Mutating a minibinder against Leptospira LPTSP4_07700

The target, the nucleoid-associated protein LPTSP4_07700 or a domain of it: MFGGAGGNKFEMLKQMKKMRSQVKTMEKELANLNFVGISKNKLLSITLDGKFQMKSIQIEDELLEKKDKIVLEKSIQEAYAKALSEAQAGAAKQMQAMGGFPGLGM

The starting binder, 76 residues long: MTATEIARAAGQEGILEKAERNLRYLQRQRRDFRPSPSDEEGQAILDEIDFFIEEARKRVRDAKENERILARALAL

Computed backbone of the complex, before any changes:
């Protein structure tokens, strides 16, 4: 993050303010993306945005009527894993399209 | 399985680990940059570092919030 010339605080501050703006723009773009993962039994879906924030979990009544905690756990894991995989790929693609985002670990 | 175990199996640990690593990096930068109180540009740089630290803290909190949501779903 702090890659400016040593001792030149004005240039460092300028670079940091530019990075602040770039981060805010990137976060807005990522927050507008949505990625859905669906369990194999198709009874549970999870939606994440491009910042990996969980936006919703949708559970069909059929799943809850089973009263089977193991099936519920597996459905959640499958849906979340799929949604997370899609979100990671989509966020990486968005960051690449915006010229990369070095130094922030995104 | 707990919410934490499900999140880990789904791959959430990597996201949280990356967010925490970024927060630690920024905290080290804040600790090591020590401008005098009268150095207005240096103090402004501290303000920018503090902005990025707060953003990094938000990302850590958001990554952890997913687990709380999962825990609520597991209770259904």
């Amino acid at each position: 993050m702090f890659g400016g010339a040593g001792g030149n605080k004005f240039e460092m501050l300028k670079q940091m303010k530019k990075m602040r703006s770039q981060v805010k723009t990137m976060e807005k773009e990522l927050a507008n993306l949505n990625f859905v993962g669906i369990s194999k039994n198709k009874l549970l879906s999870i939606t994440l945005d491009g910042k990996f924030q969980m936006k919703s979990i949708q559970i069909e009544d059929e799943l809850l009527e089973k009263k089977d905690k193991i099936v519920l756990e597996k459905s959640i894991q499958e849906a979340y894993a799929k949604a997370l995989s899609e979100a990671q790929a989509g966020a990486a693609k968005q960051m690449q399209a915006m010229g990369g985002f070095p130094g922030l670990g995104m | 399985m707990t919410a934490t175990e499900i999140a880990r199996a789904a791959g959430q640990e990597g996201i949280l680990e990356k967010a925490e690593r970024n927060l630690r990096y920024l905290q080290r930068q804040r600790r090591d940059f020590r401008p005098s109180p009268s150095d207005e540009e240096g103090q402004a740089i501290l303000d920018e570092i503090d902005f990025f630290i707060e953003e990094a803290r938000k990302r850590v909190r958001d990554a952890k919030e997913n687990e709380r949501i999962l825990a609520r779903a597991l209770a259904l």

The site had two main parts. One was the target's helical stretch from Lys9 to Glu27, where methionines and Leu13 lay among charged side chains. The other comprised the target's Lys51–Met54 loop and the helix bearing Ile76, Tyr80 and Leu84. The binder's third helix spanned both, while its first two helices added contacts around the second part and the target's termini.

All structures and binding changes here were computed, and none was measured in the lab. Each step was compared with the parent, the best design up to that point.

Step 1. For Gln29Phe + Asp39Glu, the predicted call was no real change in binding. In the binder's second helix, Phe29 kept the glutamine's contact with target Phe2 and also reached Met12, though binder Ile49 lost touch with that phenylalanine. Glu39, in a loop, preserved the salt bridge to target Lys9, so either acid could make the pairing. The parent stayed.

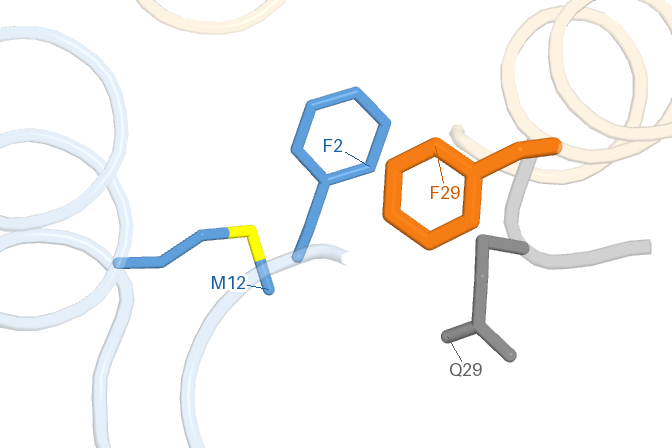
Gln29Phe beside target Phe2 and Met12, with the old side chain gray, the new one orange and the target's residues blue. Throughout, dashed lines are the polar contacts of just the one model drawn; some don't hold up in repeat predictions, and the text doesn't count them.

Step 2. In the models, Gly11Asp + Asp39Tyr appeared neutral, and neither was kept. The binder's loop residue 11 only grazed target Leu84 as glycine, and Leu84 and Gln88 as aspartate. Tyr39 gave up the salt bridge to target Lys9 and found no lasting partner, suggesting that this ion pair contributed little.

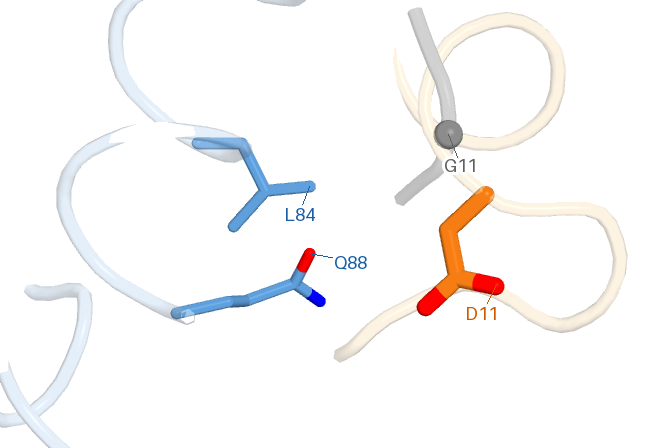
Gly11Asp with target Leu84 and Gln88.

Step 3. Once Ile15Gln + Ile45Glu was introduced, the predicted interaction persisted much as before. Gln15, in the binder's second helix, still lay against target Phe52 and Leu84. In the third helix, Glu45 lost the isoleucine's hold on target Lys9, Met12, Leu13 and Met16. A carboxylate is a poor match for that largely greasy patch, and the contacts did not explain why it was tolerated. The parent was unchanged.

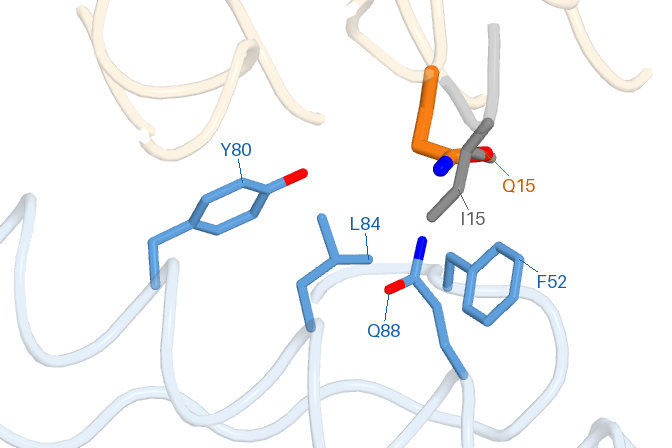
Ile15Gln with target Phe52, Tyr80, Leu84 and Gln88.

Step 4. After Ala44Gly + Phe51Trp, the binder was predicted to bind tighter. Both lay in its third helix. Gly44 barely reached target Leu13, on which the alanine had rested. Trp51 retained the phenylalanine's contacts with target Arg20 and Lys24 and added Val23. A broad indole suits the aliphatic stems of arginine and lysine, but the gain could not be assigned to either mutation alone. This design became the parent.

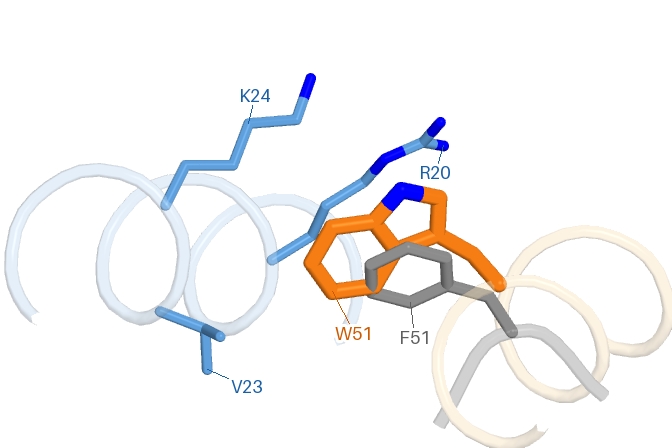
Phe51Trp with target Arg20, Val23 and Lys24.

Step 5. Under Ala9Tyr + Asn66Tyr, predicted affinity fell sharply. The binder's Ala9 had brushed target Gln77, whereas Tyr9 held nothing steadily. Asn66, in the third helix, had hydrogen-bonded to the backbone of target Phe52 and Met54; Tyr66 merely leaned on Phe52. The pose shifted, and binder Ile69 and Leu70 came off target Met54. The ring may have been too large for this spot. The pair was discarded.

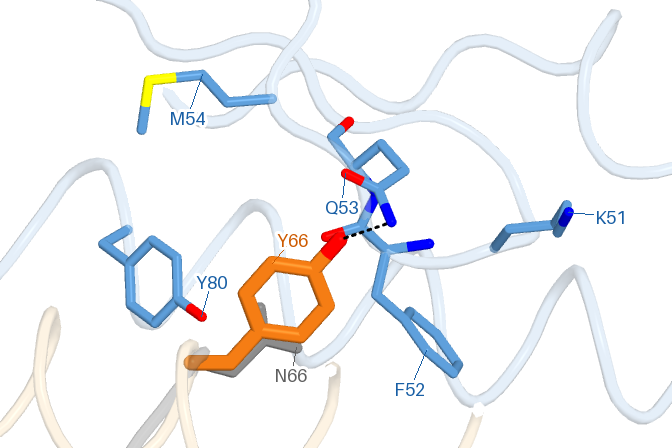
Asn66Tyr with target Lys51, Phe52, Gln53, Met54 and Tyr80, the old binder laid onto the new pose.

Step 6. With Arg59Lys + Ala73Leu, the computed verdict was essentially unchanged binding. Lys59 kept the positive charge and the salt bridge to target Glu27. Near the end of the binder's third helix, Leu73 settled against target Ile57 and Ile76, which alanine had scarcely reached. That was a reasonable hydrophobic match, but binder Ile6 lost target Ile76, perhaps offsetting it. Neither mutation was carried forward.

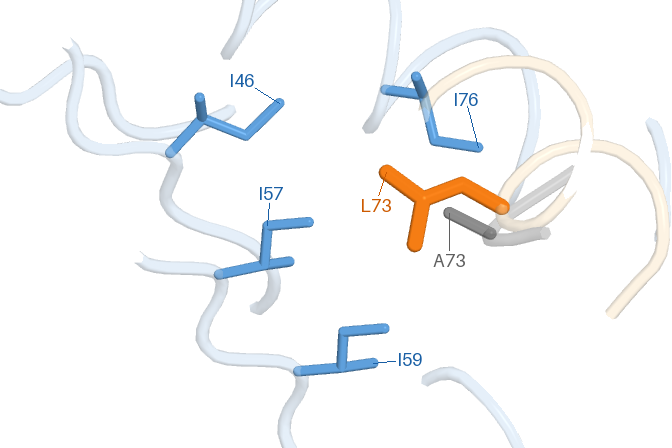
Ala73Leu with target Ile46, Ile57, Ile59 and Ile76.

Step 7. Trp51Phe + Asp62Gln appeared to leave modelled binding where it was. The restored phenylalanine covered target Arg20, Val23 and Lys24 just as the indole had, which argued against tryptophan alone explaining step 4. Further along the helix, binder Asp62 had rested on target Gln53, while Gln62 only skimmed it and Lys51. The parent kept Trp51 and Asp62.

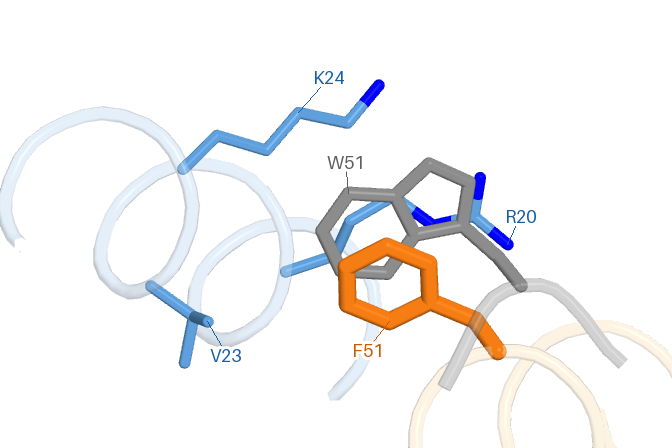
Trp51Phe with target Arg20, Val23 and Lys24.

Step 8. With Lys64Glu + Leu76Gln in place, the predicted interaction was about as strong as the parent's. Binder position 64 had no stable target contact with either charge. At the binder's C-terminus, Gln76 lay against target Leu64 as the leucine had, so this edge apparently did not need a hydrophobic residue. The parent stood.

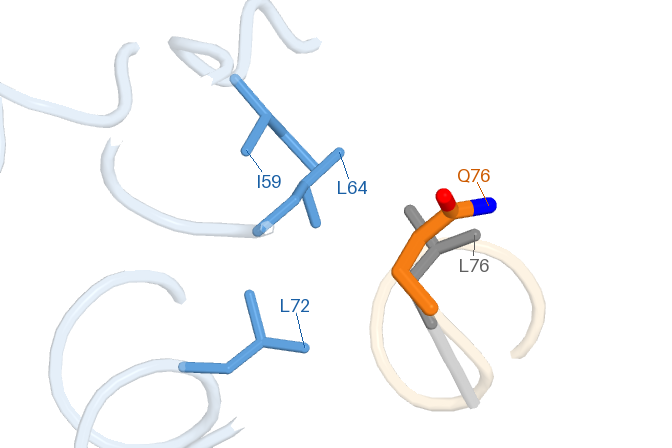
Leu76Gln with target Ile59, Leu64 and Leu72.

Step 9. After Ile15Asp + Asn66Ile, the binder was expected to bind far more loosely. Asp15 left the hydrophobic surface of target Phe52 and Leu84 and hydrogen-bonded to Gln88. Ile66 could not reproduce the asparagine's hydrogen bonds and touched target Phe52 instead. The pose moved, and binder Met1 and Ile6 lost target Gln77. Either the charge at 15 or the fit at 66 could have been responsible, and both mutations were dropped.

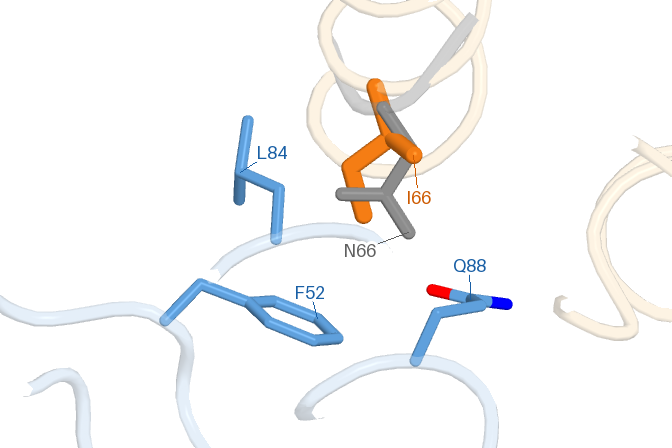
Asn66Ile with target Phe52, Leu84 and Gln88, the old binder laid onto the new pose.

Step 10. Under Gln12Ile + Trp51Phe, computed affinity held steady. The binder's loop residue 12 went from a glancing contact with target Gln88 to no steady one. Phe51 stayed on target Arg20 and Lys24 but missed Val23 this time, again suggesting that the smaller ring was adequate. The parent remained.

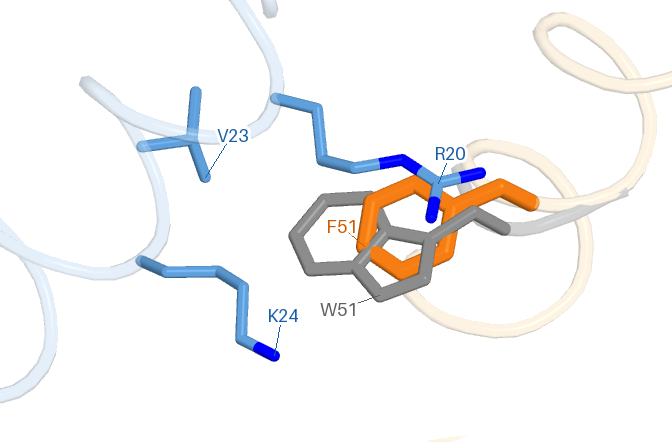
Trp51Phe with target Arg20, Val23 and Lys24.

Step 11. For Trp51Asp + Glu65Leu, the prediction was weaker binding, and the pair was not kept. Asp51 formed a salt bridge with target Arg20 but lost Val23 and Lys24. Binder position 65, previously without a steady contact, just brushed target Gln53 as leucine. The likelier cause was the lost ring, since an exposed ion pair often repays little of the cost of uncovering nonpolar surface.

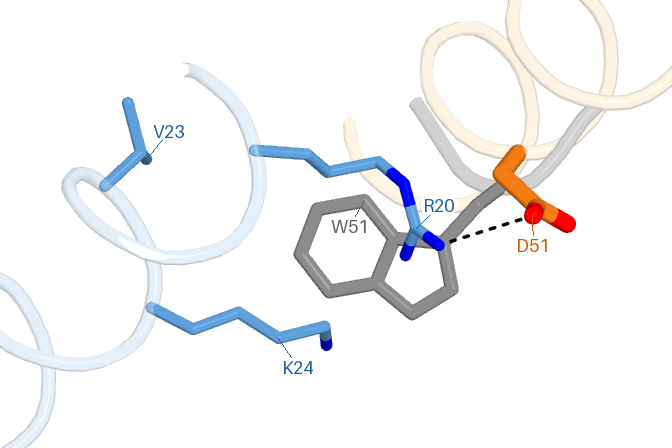
Trp51Asp with target Arg20, Val23 and Lys24.

Step 12. In the models, Ile15Trp + Gly42Asp seemed to make little difference to binding. Trp15 kept target Phe52 but lost Leu84. In the binder's third helix, Asp42 made a salt bridge to target Lys9, which glycine had barely met, while binder Ile45 let go of that lysine. The contacts seemed to have been traded without net benefit, and the parent stayed.

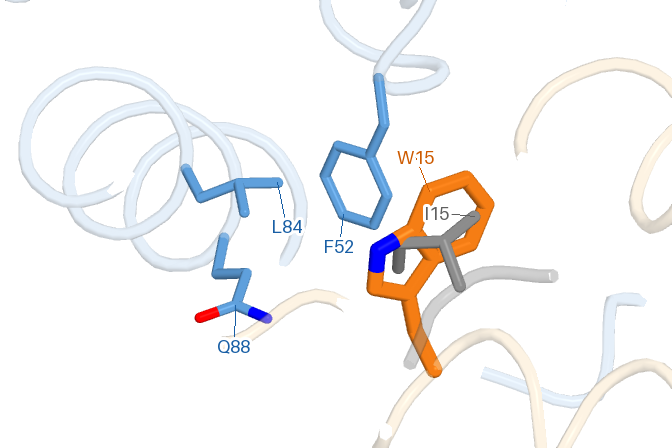
Ile15Trp with target Phe52, Leu84 and Gln88, the old binder laid onto the new pose.

Step 13. Once Ile45Trp + Leu74Lys was introduced, the modelled interaction was largely unaltered. Trp45 kept target Met12 and Leu13, exchanging Lys9 and Met16 for Phe2. Late in the binder's third helix, Lys74 lay against target Glu73 and Ile76, its long stem presumably standing in for leucine. Having tolerated both glutamate and tryptophan, position 45 looked permissive. Neither mutation was retained.

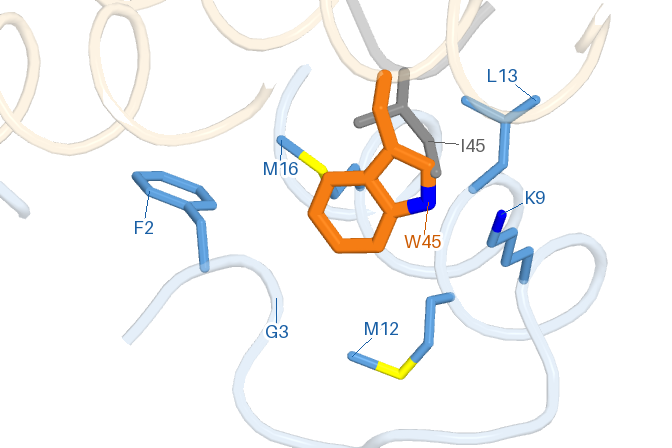
Ile45Trp with target Phe2, Gly3, Lys9, Met12, Leu13 and Met16.

Step 14. After Glu41Gln + Leu74Met, the binder was predicted to bind as before. Early in its third helix, Gln41 rested on target Phe10 as the glutamate had, so the charge seemed dispensable. Met74 kept target Glu73 and lost Ile76 at no evident cost. The parent was again unchanged.

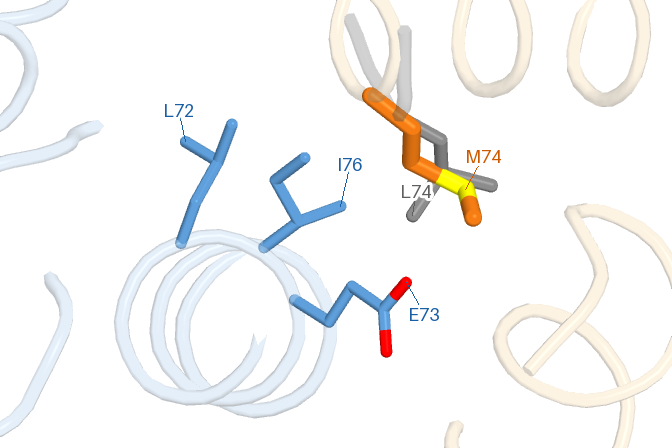
Leu74Met with target Leu72, Glu73 and Ile76.

Step 15. Under Gln12Val + Leu70Trp, predicted affinity dropped steeply. Val12 stayed peripheral, grazing target Ser85 as well as Gln88. Trp70, in the binder's third helix, kept the leucine's partners, target Met54 and Tyr80, and added Ile46 and Ile76. However, binder Ile6 lost target Ile76, Asp62 lost target Gln53, and Asn66 lost its hydrogen bond to target Phe52. Since isoleucine had been tolerated at 12, crowding by the indole was the more plausible cause. The pair was discarded.

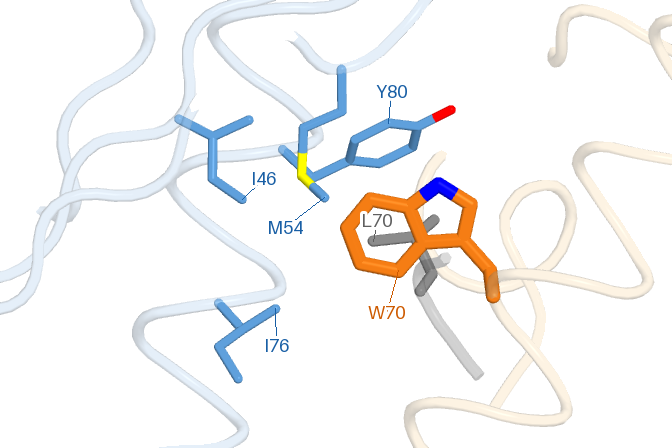
Leu70Trp with target Ile46, Met54, Ile76 and Tyr80.

Step 16. For Ala10Ser + Asn66Val, the predicted call was stronger binding. The binder's loop residue 10 had no steady target contact before or after. Val66 gave up the hydrogen bonds to the backbone of target Phe52 and Met54 and sat against Tyr80, so those bonds were not essential. Elsewhere, binder Ala9 gained target Ala81, and binder Tyr25 regained a hydrogen bond to the backbone of target Met1. Valine may have fitted where isoleucine and tyrosine were too large, though each came with a second mutation and Ser10 could have acted indirectly. Both mutations were kept.

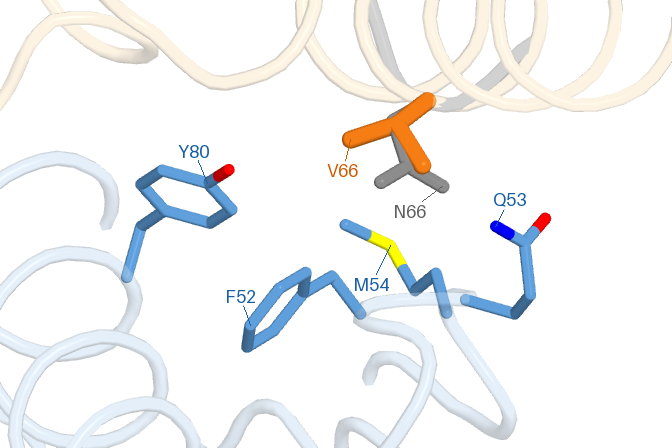
Asn66Val with target Phe52, Gln53, Met54 and Tyr80.

The best design overall was that of step 16, carrying Ala10Ser + Ala44Gly + Phe51Trp + Asn66Val. It was predicted to bind better than the starting binder, with a confidently modelled interface.

Its sequence: MTATEIARASGQEGILEKAERNLRYLQRQRRDFRPSPSDEEGQGILDEIDWFIEEARKRVRDAKEVERILARALAL

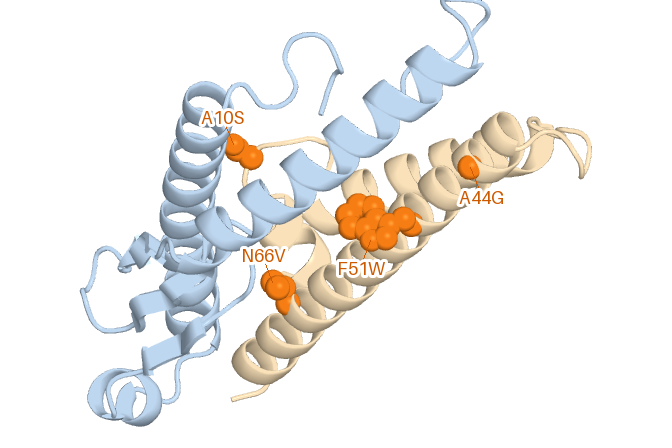
The whole final complex, with the target pale blue, the binder pale orange and the side chains that differ from the start as orange spheres.

The predictions favored a binder that laid its long helix across both parts of the site with well-fitted nonpolar side chains. Around target Met54 and Tyr80, they favored compact ones: valine at binder position 66, beside Ile69 and Leu70. Over target Arg20, Val23 and Lys24, they favored an aromatic ring at binder position 51, with tryptophan and phenylalanine about equal. Binder position 15, against target Phe52, accepted isoleucine, glutamine or tryptophan, all uncharged.

Binder Glu48 and Arg59 paired with target Arg20 and Glu27, although neither charge was ever removed to test its worth. Binder positions 39, 45, 74 and 76 tolerated quite different chemistry, and extra contacts were no guarantee of a predicted gain. The choices to avoid, with the caveat that each was tested in a pair, were tyrosine or isoleucine at binder position 66, tryptophan at 70, and aspartate at 15 or 51.